Side-chain swaps in a minibinder designed against Desulfobotulus CheW

Target, the purine-binding chemotaxis protein CheW: MNDQKRQCLTFYLLDVMFALPIEVVQEVLQDIRVTKIPRTPDFLDGVMNLRGRIVPVVDLKKKFGLEETPPTPENAVVVVFIPFEGKSLLAGIRVDGVDSVLGFEASALTPPPEIGTLIPLDFLDAMTLVEEKVLLFLNIEKVFTRSELGDVHRAQKNRDAGDRDDA

Starting binder, 78 residues: SEKNYEKGLKILVGYYADEASEEKKEEFKEKVKEIVEEAEDEEELEKELEKLAKEFFPDKFESDKKNPIRIFLSELNQ

A model of the two together, with the target as the first chain:
């Protein structure tokens, strides 16, 4: 029985593999149109229209200070729920590509490495090895400060074209 | 595309059929293929995939958790 097994969506930034719990992932999109919003943090690429909802799109490579690369057909936006002030924000996370859904036993997870990562350890819950490759478990709640989430939330609320209701 | 279909199928199978026998996984994959080939639009496709998931993996199916199916549809339409 795998009651303790966590199913995760795996994706990559550059050559580094990450995982998010599938429960926080709504969908994966490619080739979306993003509308830039002035006076927002650099990691906020803008907003997209997802079936009538205005959803902010954030760039994890910019947030992590990683090198930007030219677009490829594999690039995707992972739509996720991020807890904020007792509610869940819907946001798109720009990634270099999506891989798969894999299940992991809690016993196979170890603390993230202390040295040698370019990703701040506070953003990581755990790591494991999959076929001799490192997989980093990302805690999306910790990636953004409350101030940054507030900025993202206000940017979504302040759009004139899409700001008719709280929906 | 065939690449997008296979990626989406990998995700769908990874979620629903993780603990299934290889025989049941292959049956599920064949049924998904049939549904994709026969559905006339995305709405019908989503409904048929939900029905299939509920039939094959009732313990994994929750009507308010459509994430794996929606992810599959997103990959298929890309």
């Amino acid at each position: 029985m795998n009651d303790q097994k966590r199913q995760c969506l795996t994706f990559y930034l550059l050559d580094v593999m990450f995982a998010l719990p599938i429960e926080v992932v709504q969908e994966v999109l490619q080739d979306i149109r993003v509308t830039k919003i002035p006076r927002t943090p650099d990691f906020l690429d803008g907003v997209m229209n997802l079936r009538g909802r205005i959803v902010p799109v954030v760039d994890l490579k910019k947030k992590f200070g990683l090198e930007e690369t030219p677009p490829t057909p594999e690039n995707a936006v992972v739509v996720v729920f991020i807890p904020f002030e007792g509610k869940s924000l819907l946001a798109g996370i720009r990634v270099d590509g999506v891989d798969s859904v894999l299940g992991f036993e809690a016993s196979a997870l170890t603390p993230p490495p202390e040295i040698g990562t370019l990703i701040p350890l506070d953003f990581l819950d755990a790591m494991t090895l999959v076929e001799e490759k490192v997989l980093l478990f990302l805690n999306i709640e910790k990636v953004f400060t409350r101030s940054e989430l507030g900025d993202v939330h206000r940017a979504q609320k302040n759009r004139d074209a899409g700001d008719r209701d709280d929906a | 595309s065939e690449k997008n279909y296979e990626k989406g199928l990998k995700i769908l199978v990874g979620y629903y059929a993780d603990e299934a026998s290889e025989e049941k996984k292959e049956e599920f994959k064949e049924k998904v293929k049939e549904i994709v080939e026969e559905a006339e639009d995305e709405e019908e496709l989503e409904k048929e995939l939900e029905k299939l998931a509920k039939e094959f993996f009732p313990d994994k199916f929750e009507s308010d958790k459509k994430n794996p199916i929606r992810i599959f549809l997103s990959e298929l339409n890309q």

The site on CheW comprised strand residues Gln7, Leu9, Gln26 to Leu29 and Val98 to Val101, helical Ile22 and Glu23, and loop residues Lys5, Val25, Gln30 to Ile32, Pro73 and Glu74. No binder was made or assayed; all structures and binding effects were computed. Each mutant was compared with the parent, the best design up to that point. The starting binder could not be placed reliably on the target.

1. Once isoleucine 11 to valine and tyrosine 15 to arginine were introduced in helix 1, the predicted interaction weakened. Both swaps reduced hydrophobic surface, but neither mutant nor parent had a dependable binding mode, so contacts could not explain the loss. The swaps were dropped.

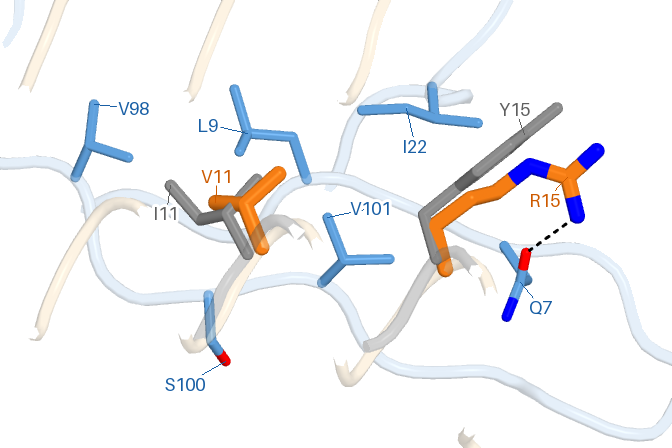
Isoleucine 11 to valine and tyrosine 15 to arginine near target Leu9, Ile22 and Val101, with old side chains gray, new ones orange and target residues blue. Throughout, dashed lines are the polar contacts of just the one model drawn; some don't hold up in repeat predictions, and the text doesn't count them.

2. With aspartate 18 to glutamate in the loop after helix 1, the binder was predicted to track the parent closely. The swap lengthened the side chain while preserving its charge. Placement remained uncertain, and Asp18 was retained.

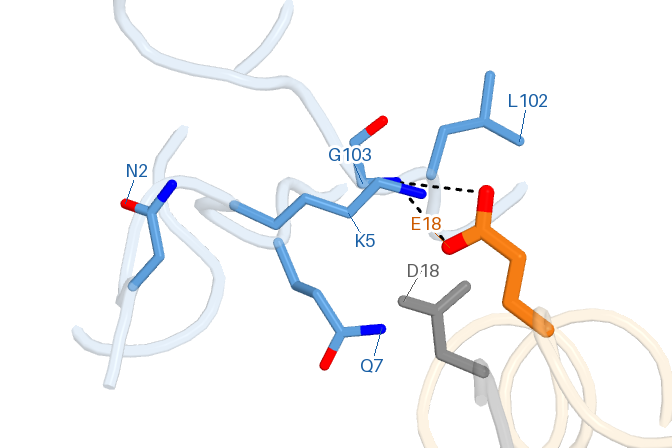
Aspartate 18 to glutamate, with target Lys5 and Gln7.

3. The mutant combining tyrosine 15 to threonine with aspartate 18 to lysine lost predicted affinity. It lacked an aromatic ring and reversed a charge, but with no trustworthy model of the complex, neither change could be blamed. Both were discarded.

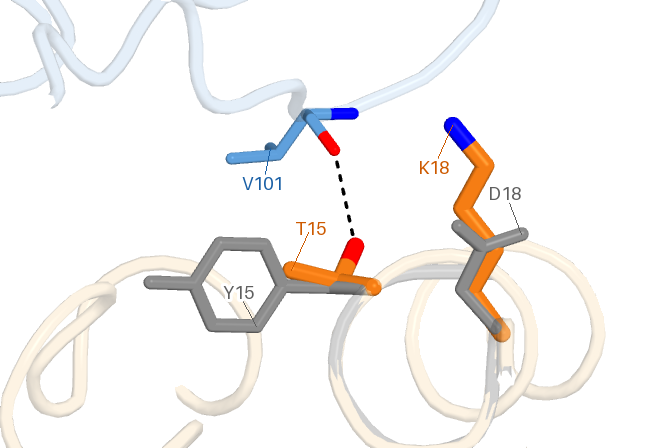
Tyrosine 15 to threonine and aspartate 18 to lysine, with target Val101 and the old binder superimposed on the new pose.

4. Once lysine 7 to leucine was introduced in helix 1, the predicted interaction strengthened. The binder now adopted a defined position, with Leu7 against target Gln30 and Val98. Replacing a flexible, charged side chain with a hydrophobic one probably made covering that valine more favorable. This mutant became the parent.

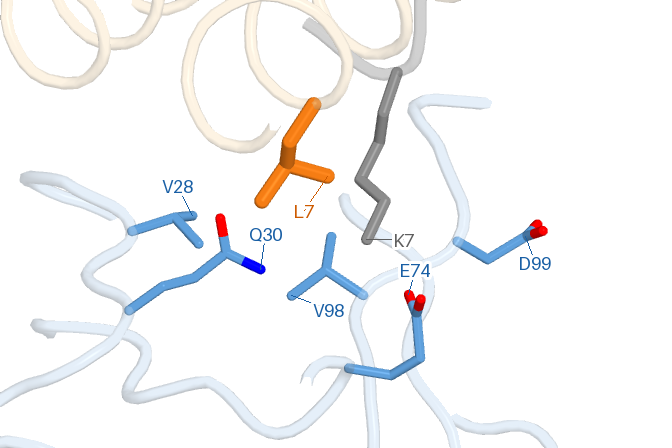
Lysine 7 to leucine, with target Gln30 and Val98.

5. With lysine 3 to asparagine and isoleucine 11 to tyrosine in helix 1, the binder was predicted to fall far short of the parent. Lys3 had touched target Gln30, formed a salt bridge with Asp31 and hydrogen-bonded to the Pro73 backbone, while Ile11 had rested on target Leu9 and Val101. The mutant could no longer be placed reliably. Lost charge pairing or crowding by the ring could have been responsible, and neither swap was kept.

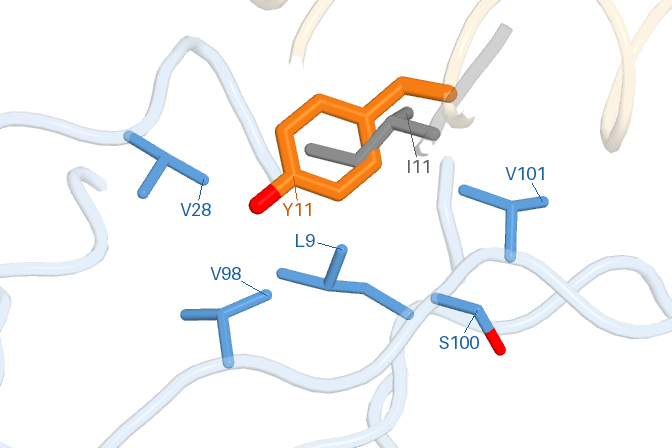
Isoleucine 11 to tyrosine, with target Leu9, Ser100 and Val101.

6. The mutant carrying asparagine 67 to glutamine and glutamate 75 to leucine, both in helix 4, gained greatly in predicted affinity. Asn67 had hydrogen-bonded to the target backbone at Ile22 and Val25, whereas Gln67 reached that of Glu23. Leu75 met target Val28, as Glu75 had, but offered a nonpolar surface that plausibly suited valine better. Elsewhere, binder Lys3 exchanged its bond to target Pro73 for a salt bridge with Glu74. Binder Asn4 bonded to target Gln30, Ile11 reached target Ser100, and Ser74 lost a bond to target Glu27. The swaps' contributions could not be separated, and both entered the parent.

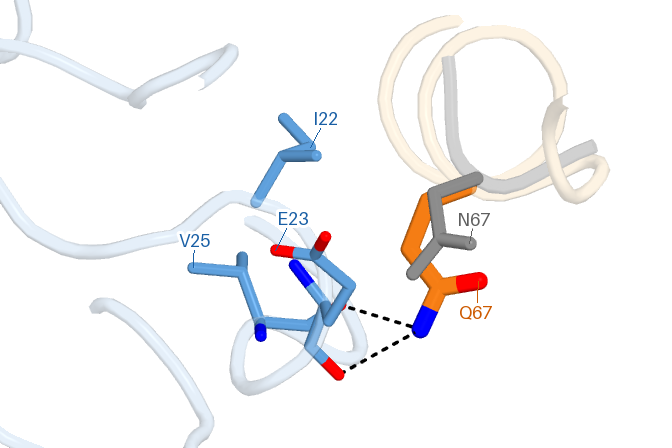
Asparagine 67 to glutamine, with target Ile22, Glu23 and Val25.

7. Once leucine 7 to glutamate and isoleucine 71 to leucine were introduced, the predicted interaction weakened sharply. Glu7 gave up the contact with target Val98 and lay near target Glu74, suggesting repulsion. In helix 4, Leu71 still met target Ile22 and Val25 but touched Glu27 instead of Val28. Binder Gln67 also lost its hydrogen bond, and Lys10 traded packing against target Ser100 for a backbone bond. Either swap might have done the damage, and both were rejected.

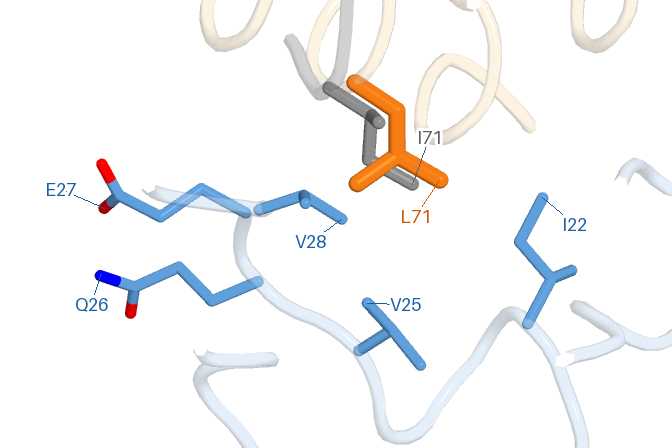
Isoleucine 71 to leucine, with target Ile22, Val25, Glu27 and Val28.

8. With leucine 75 to phenylalanine, the binder was predicted to underperform the parent by a wide margin. Both side chains lay against target Val28, so the contacts did not explain the drop. The larger, rigid ring may have fitted poorly. Leu75 stayed.

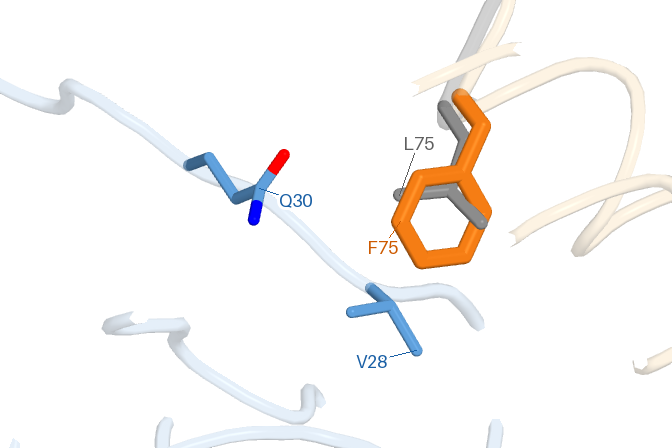
Leucine 75 to phenylalanine, with target Val28 and Gln30.

9. The tyrosine 15 to phenylalanine mutant roughly kept its predicted affinity. Either ring contacted target Gln7, Ile22 and Val101, and the backbone hydrogen bond to Gln7 persisted. The hydroxyl therefore appeared dispensable, although the parent retained Tyr15.

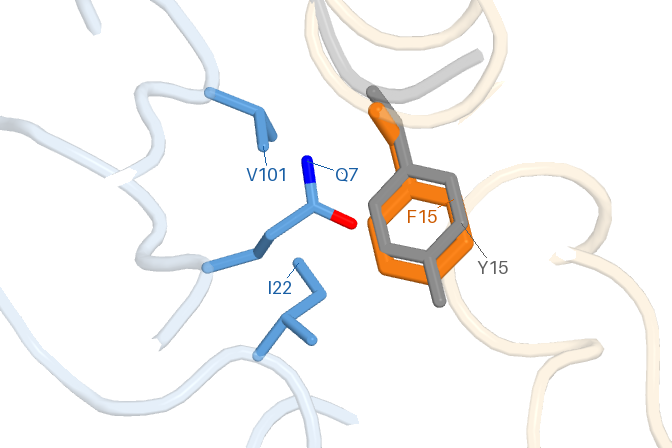
Tyrosine 15 to phenylalanine, with target Gln7, Ile22 and Val101.

10. Once leucine 7 to phenylalanine and glutamine 67 to asparagine were introduced, the predicted interaction became much weaker. Phe7 touched target Asp99 as well as Val98, but binder Ile11 lost contact with target Leu9, perhaps because the ring displaced helix 1. The restored Asn67 bonded to the target backbone at Val25 rather than Glu23. Neither effect was isolated, and the mutant was discarded.

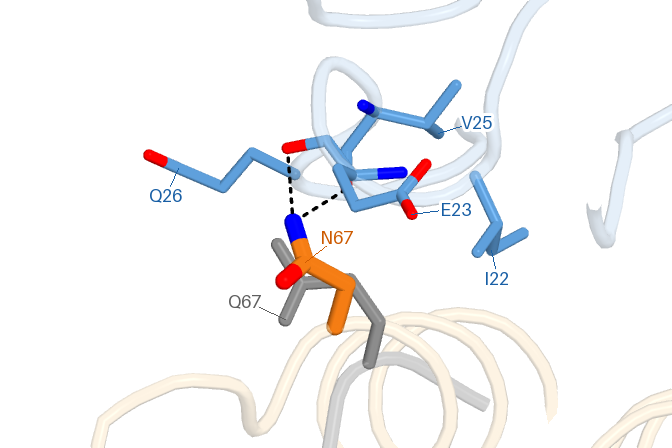
Glutamine 67 to asparagine, with target Ile22, Glu23 and Val25.

11. With lysine 10 to glutamate in helix 1, the binder was predicted to underperform the parent. Lys10 had formed a salt bridge with target Asp99, hydrogen-bonded to its backbone and leaned on Ser100. Glu10 made no lasting contact, and binder Arg70 came near the similarly charged target Arg51. Losing the positive partner for Asp99 was the likeliest cause, and Lys10 was retained.

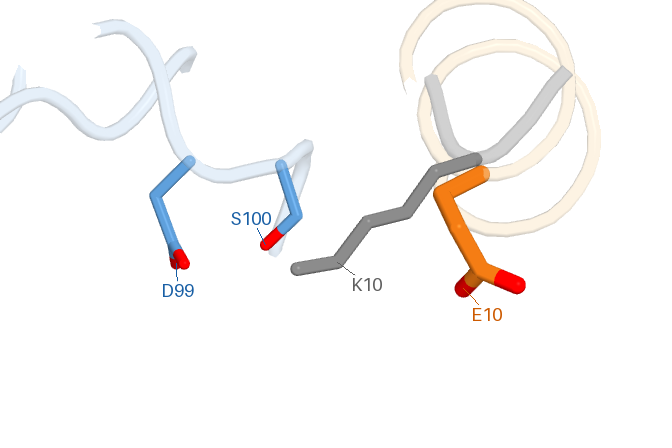
Lysine 10 to glutamate, with target Asp99 and Ser100.

12. The glutamine 67 to isoleucine mutant had about the same predicted affinity as the parent. Contact with target Ile22 and Glu23 replaced the hydrogen bond to the Glu23 backbone, and binder Arg70 gained a bond to the backbone of target Gln26. These gains may have offset the loss, so the glutamine's bond did not seem essential. The parent was unchanged.

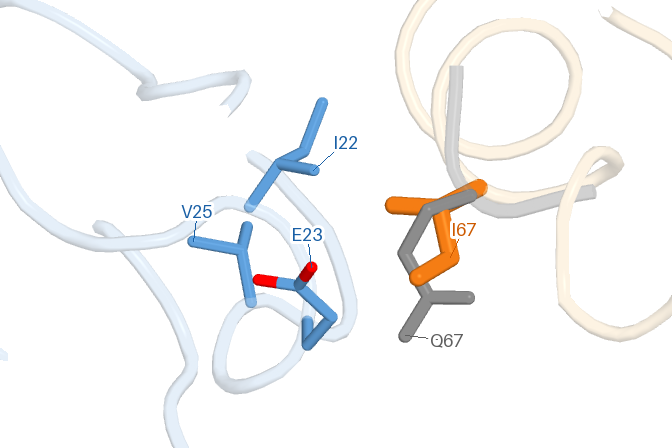
Glutamine 67 to isoleucine, with target Ile22, Glu23 and Val25.

13. Once aspartate 18 to isoleucine and leucine 75 to glutamine were introduced, the predicted interaction weakened greatly. Ile18 lay against target Gln7 and Gly103, and both Asp18's and neighboring Glu19's salt bridges to target Lys5 disappeared. Gln75 bonded to the backbone of target Val28 instead of packing against it. Binder Asn4 and Tyr15 lost target Gln30 and Val101, respectively, while Lys60 bonded to target Gln7 and Arg70 approached target Arg51. The new contacts apparently could not replace the lost charge pairing and hydrophobic cover. Neither swap was isolated or kept.

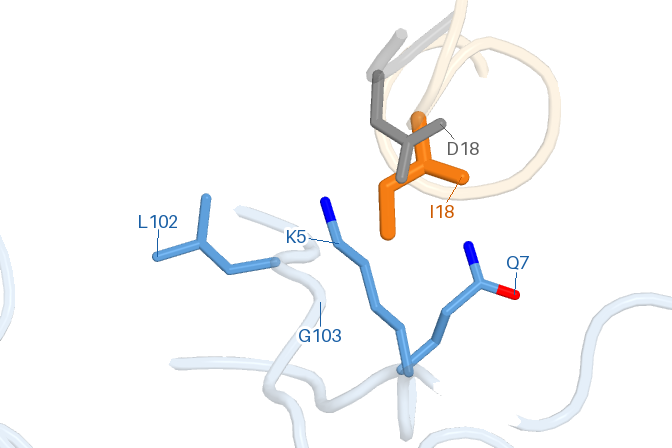
Aspartate 18 to isoleucine, with target Lys5, Gln7 and Gly103.

14. With serine 74 to aspartate in helix 4, the binder was predicted to bind less well than the parent. Ser74 had hydrogen-bonded to the backbone of target Val28. Asp74 instead pressed against the acidic target Glu27, and binder Ile71 lost contact with target Val25. Repulsion and the missing bond probably both contributed, and Ser74 stayed.

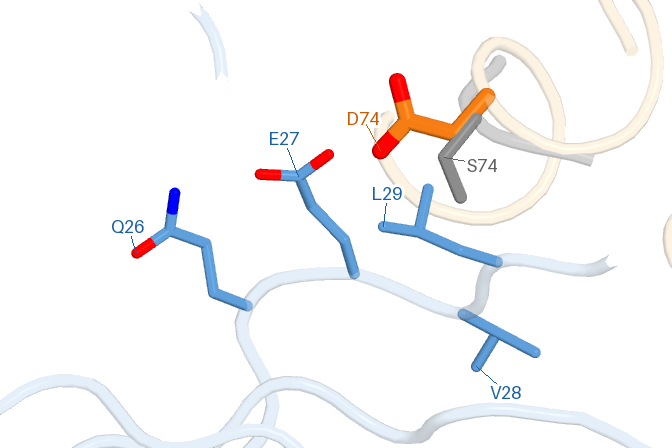
Serine 74 to aspartate, with target Glu27 and Val28.

15. The mutant combining lysine 3 to arginine with serine 63 to proline gained predicted affinity. Arg3 only grazed target Pro73 and Glu74, whereas Lys3 had formed a salt bridge with Glu74. Loop position 63 had no persistent target contact with either side chain. Contacts thus did not explain the gain, although proline might have stiffened the loop before helix 4. Both swaps were kept.

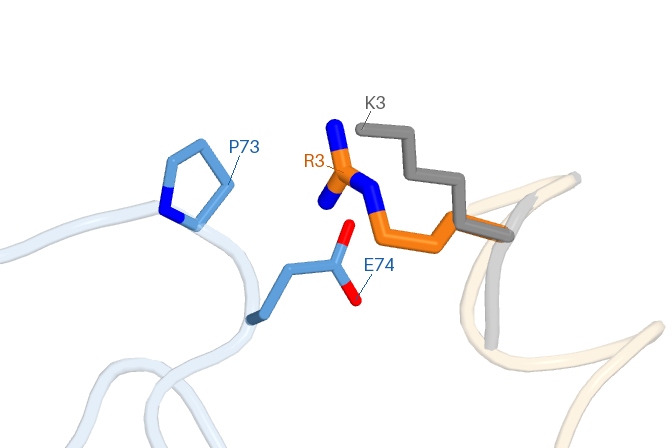
Lysine 3 to arginine, with target Pro73 and Glu74.

Mutant 15 was the best design overall, carrying Arg3, Leu7, Pro63, Gln67 and Leu75. Its interface was modelled confidently, and its predicted binding far exceeded that of the starting binder.

Final binder: SERNYELGLKILVGYYADEASEEKKEEFKEKVKEIVEEAEDEEELEKELEKLAKEFFPDKFEPDKKQPIRIFLSLLNQ

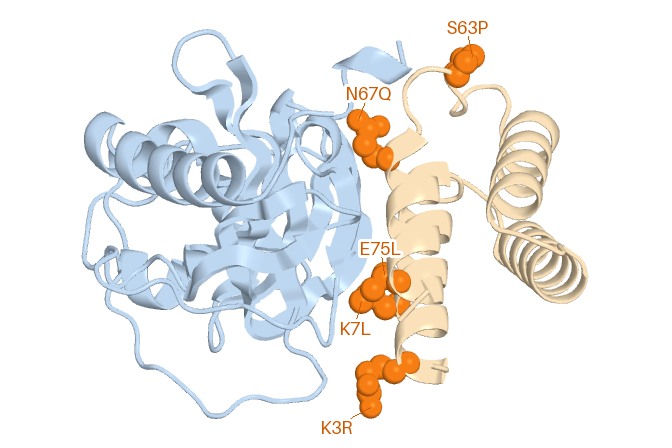
The whole final complex, with the target pale blue, the binder pale orange and side chains that differ from the start as orange spheres.

The predictions favored two helices covering the target's hydrophobic residues. In helix 1, these were Leu7 on target Val98, Ile11 on target Leu9 and Val101, and either tyrosine or phenylalanine at 15 on target Ile22 and Val101. In helix 4, Pro68, Ile71 and Leu75 together covered target Ile22, Val25 and Val28, while position 67 accepted glutamine or isoleucine.

Polar contacts completed the preferred interface: positive Lys10 for target Asp99, acidic Asp18 and Glu19 for target Lys5, small neutral Ser74 for the target Val28 backbone, and Gln78 for the target backbone at Val28 and Gln30. The clearest things to avoid, each predicted to weaken binding on its own, were phenylalanine at 75, glutamate at 10 and aspartate at 74. Aromatic rings at 7 or 11, glutamate at 7 and loss of the ring at 15 or the acid at 18 also looked unfavorable, but were seen only alongside other swaps.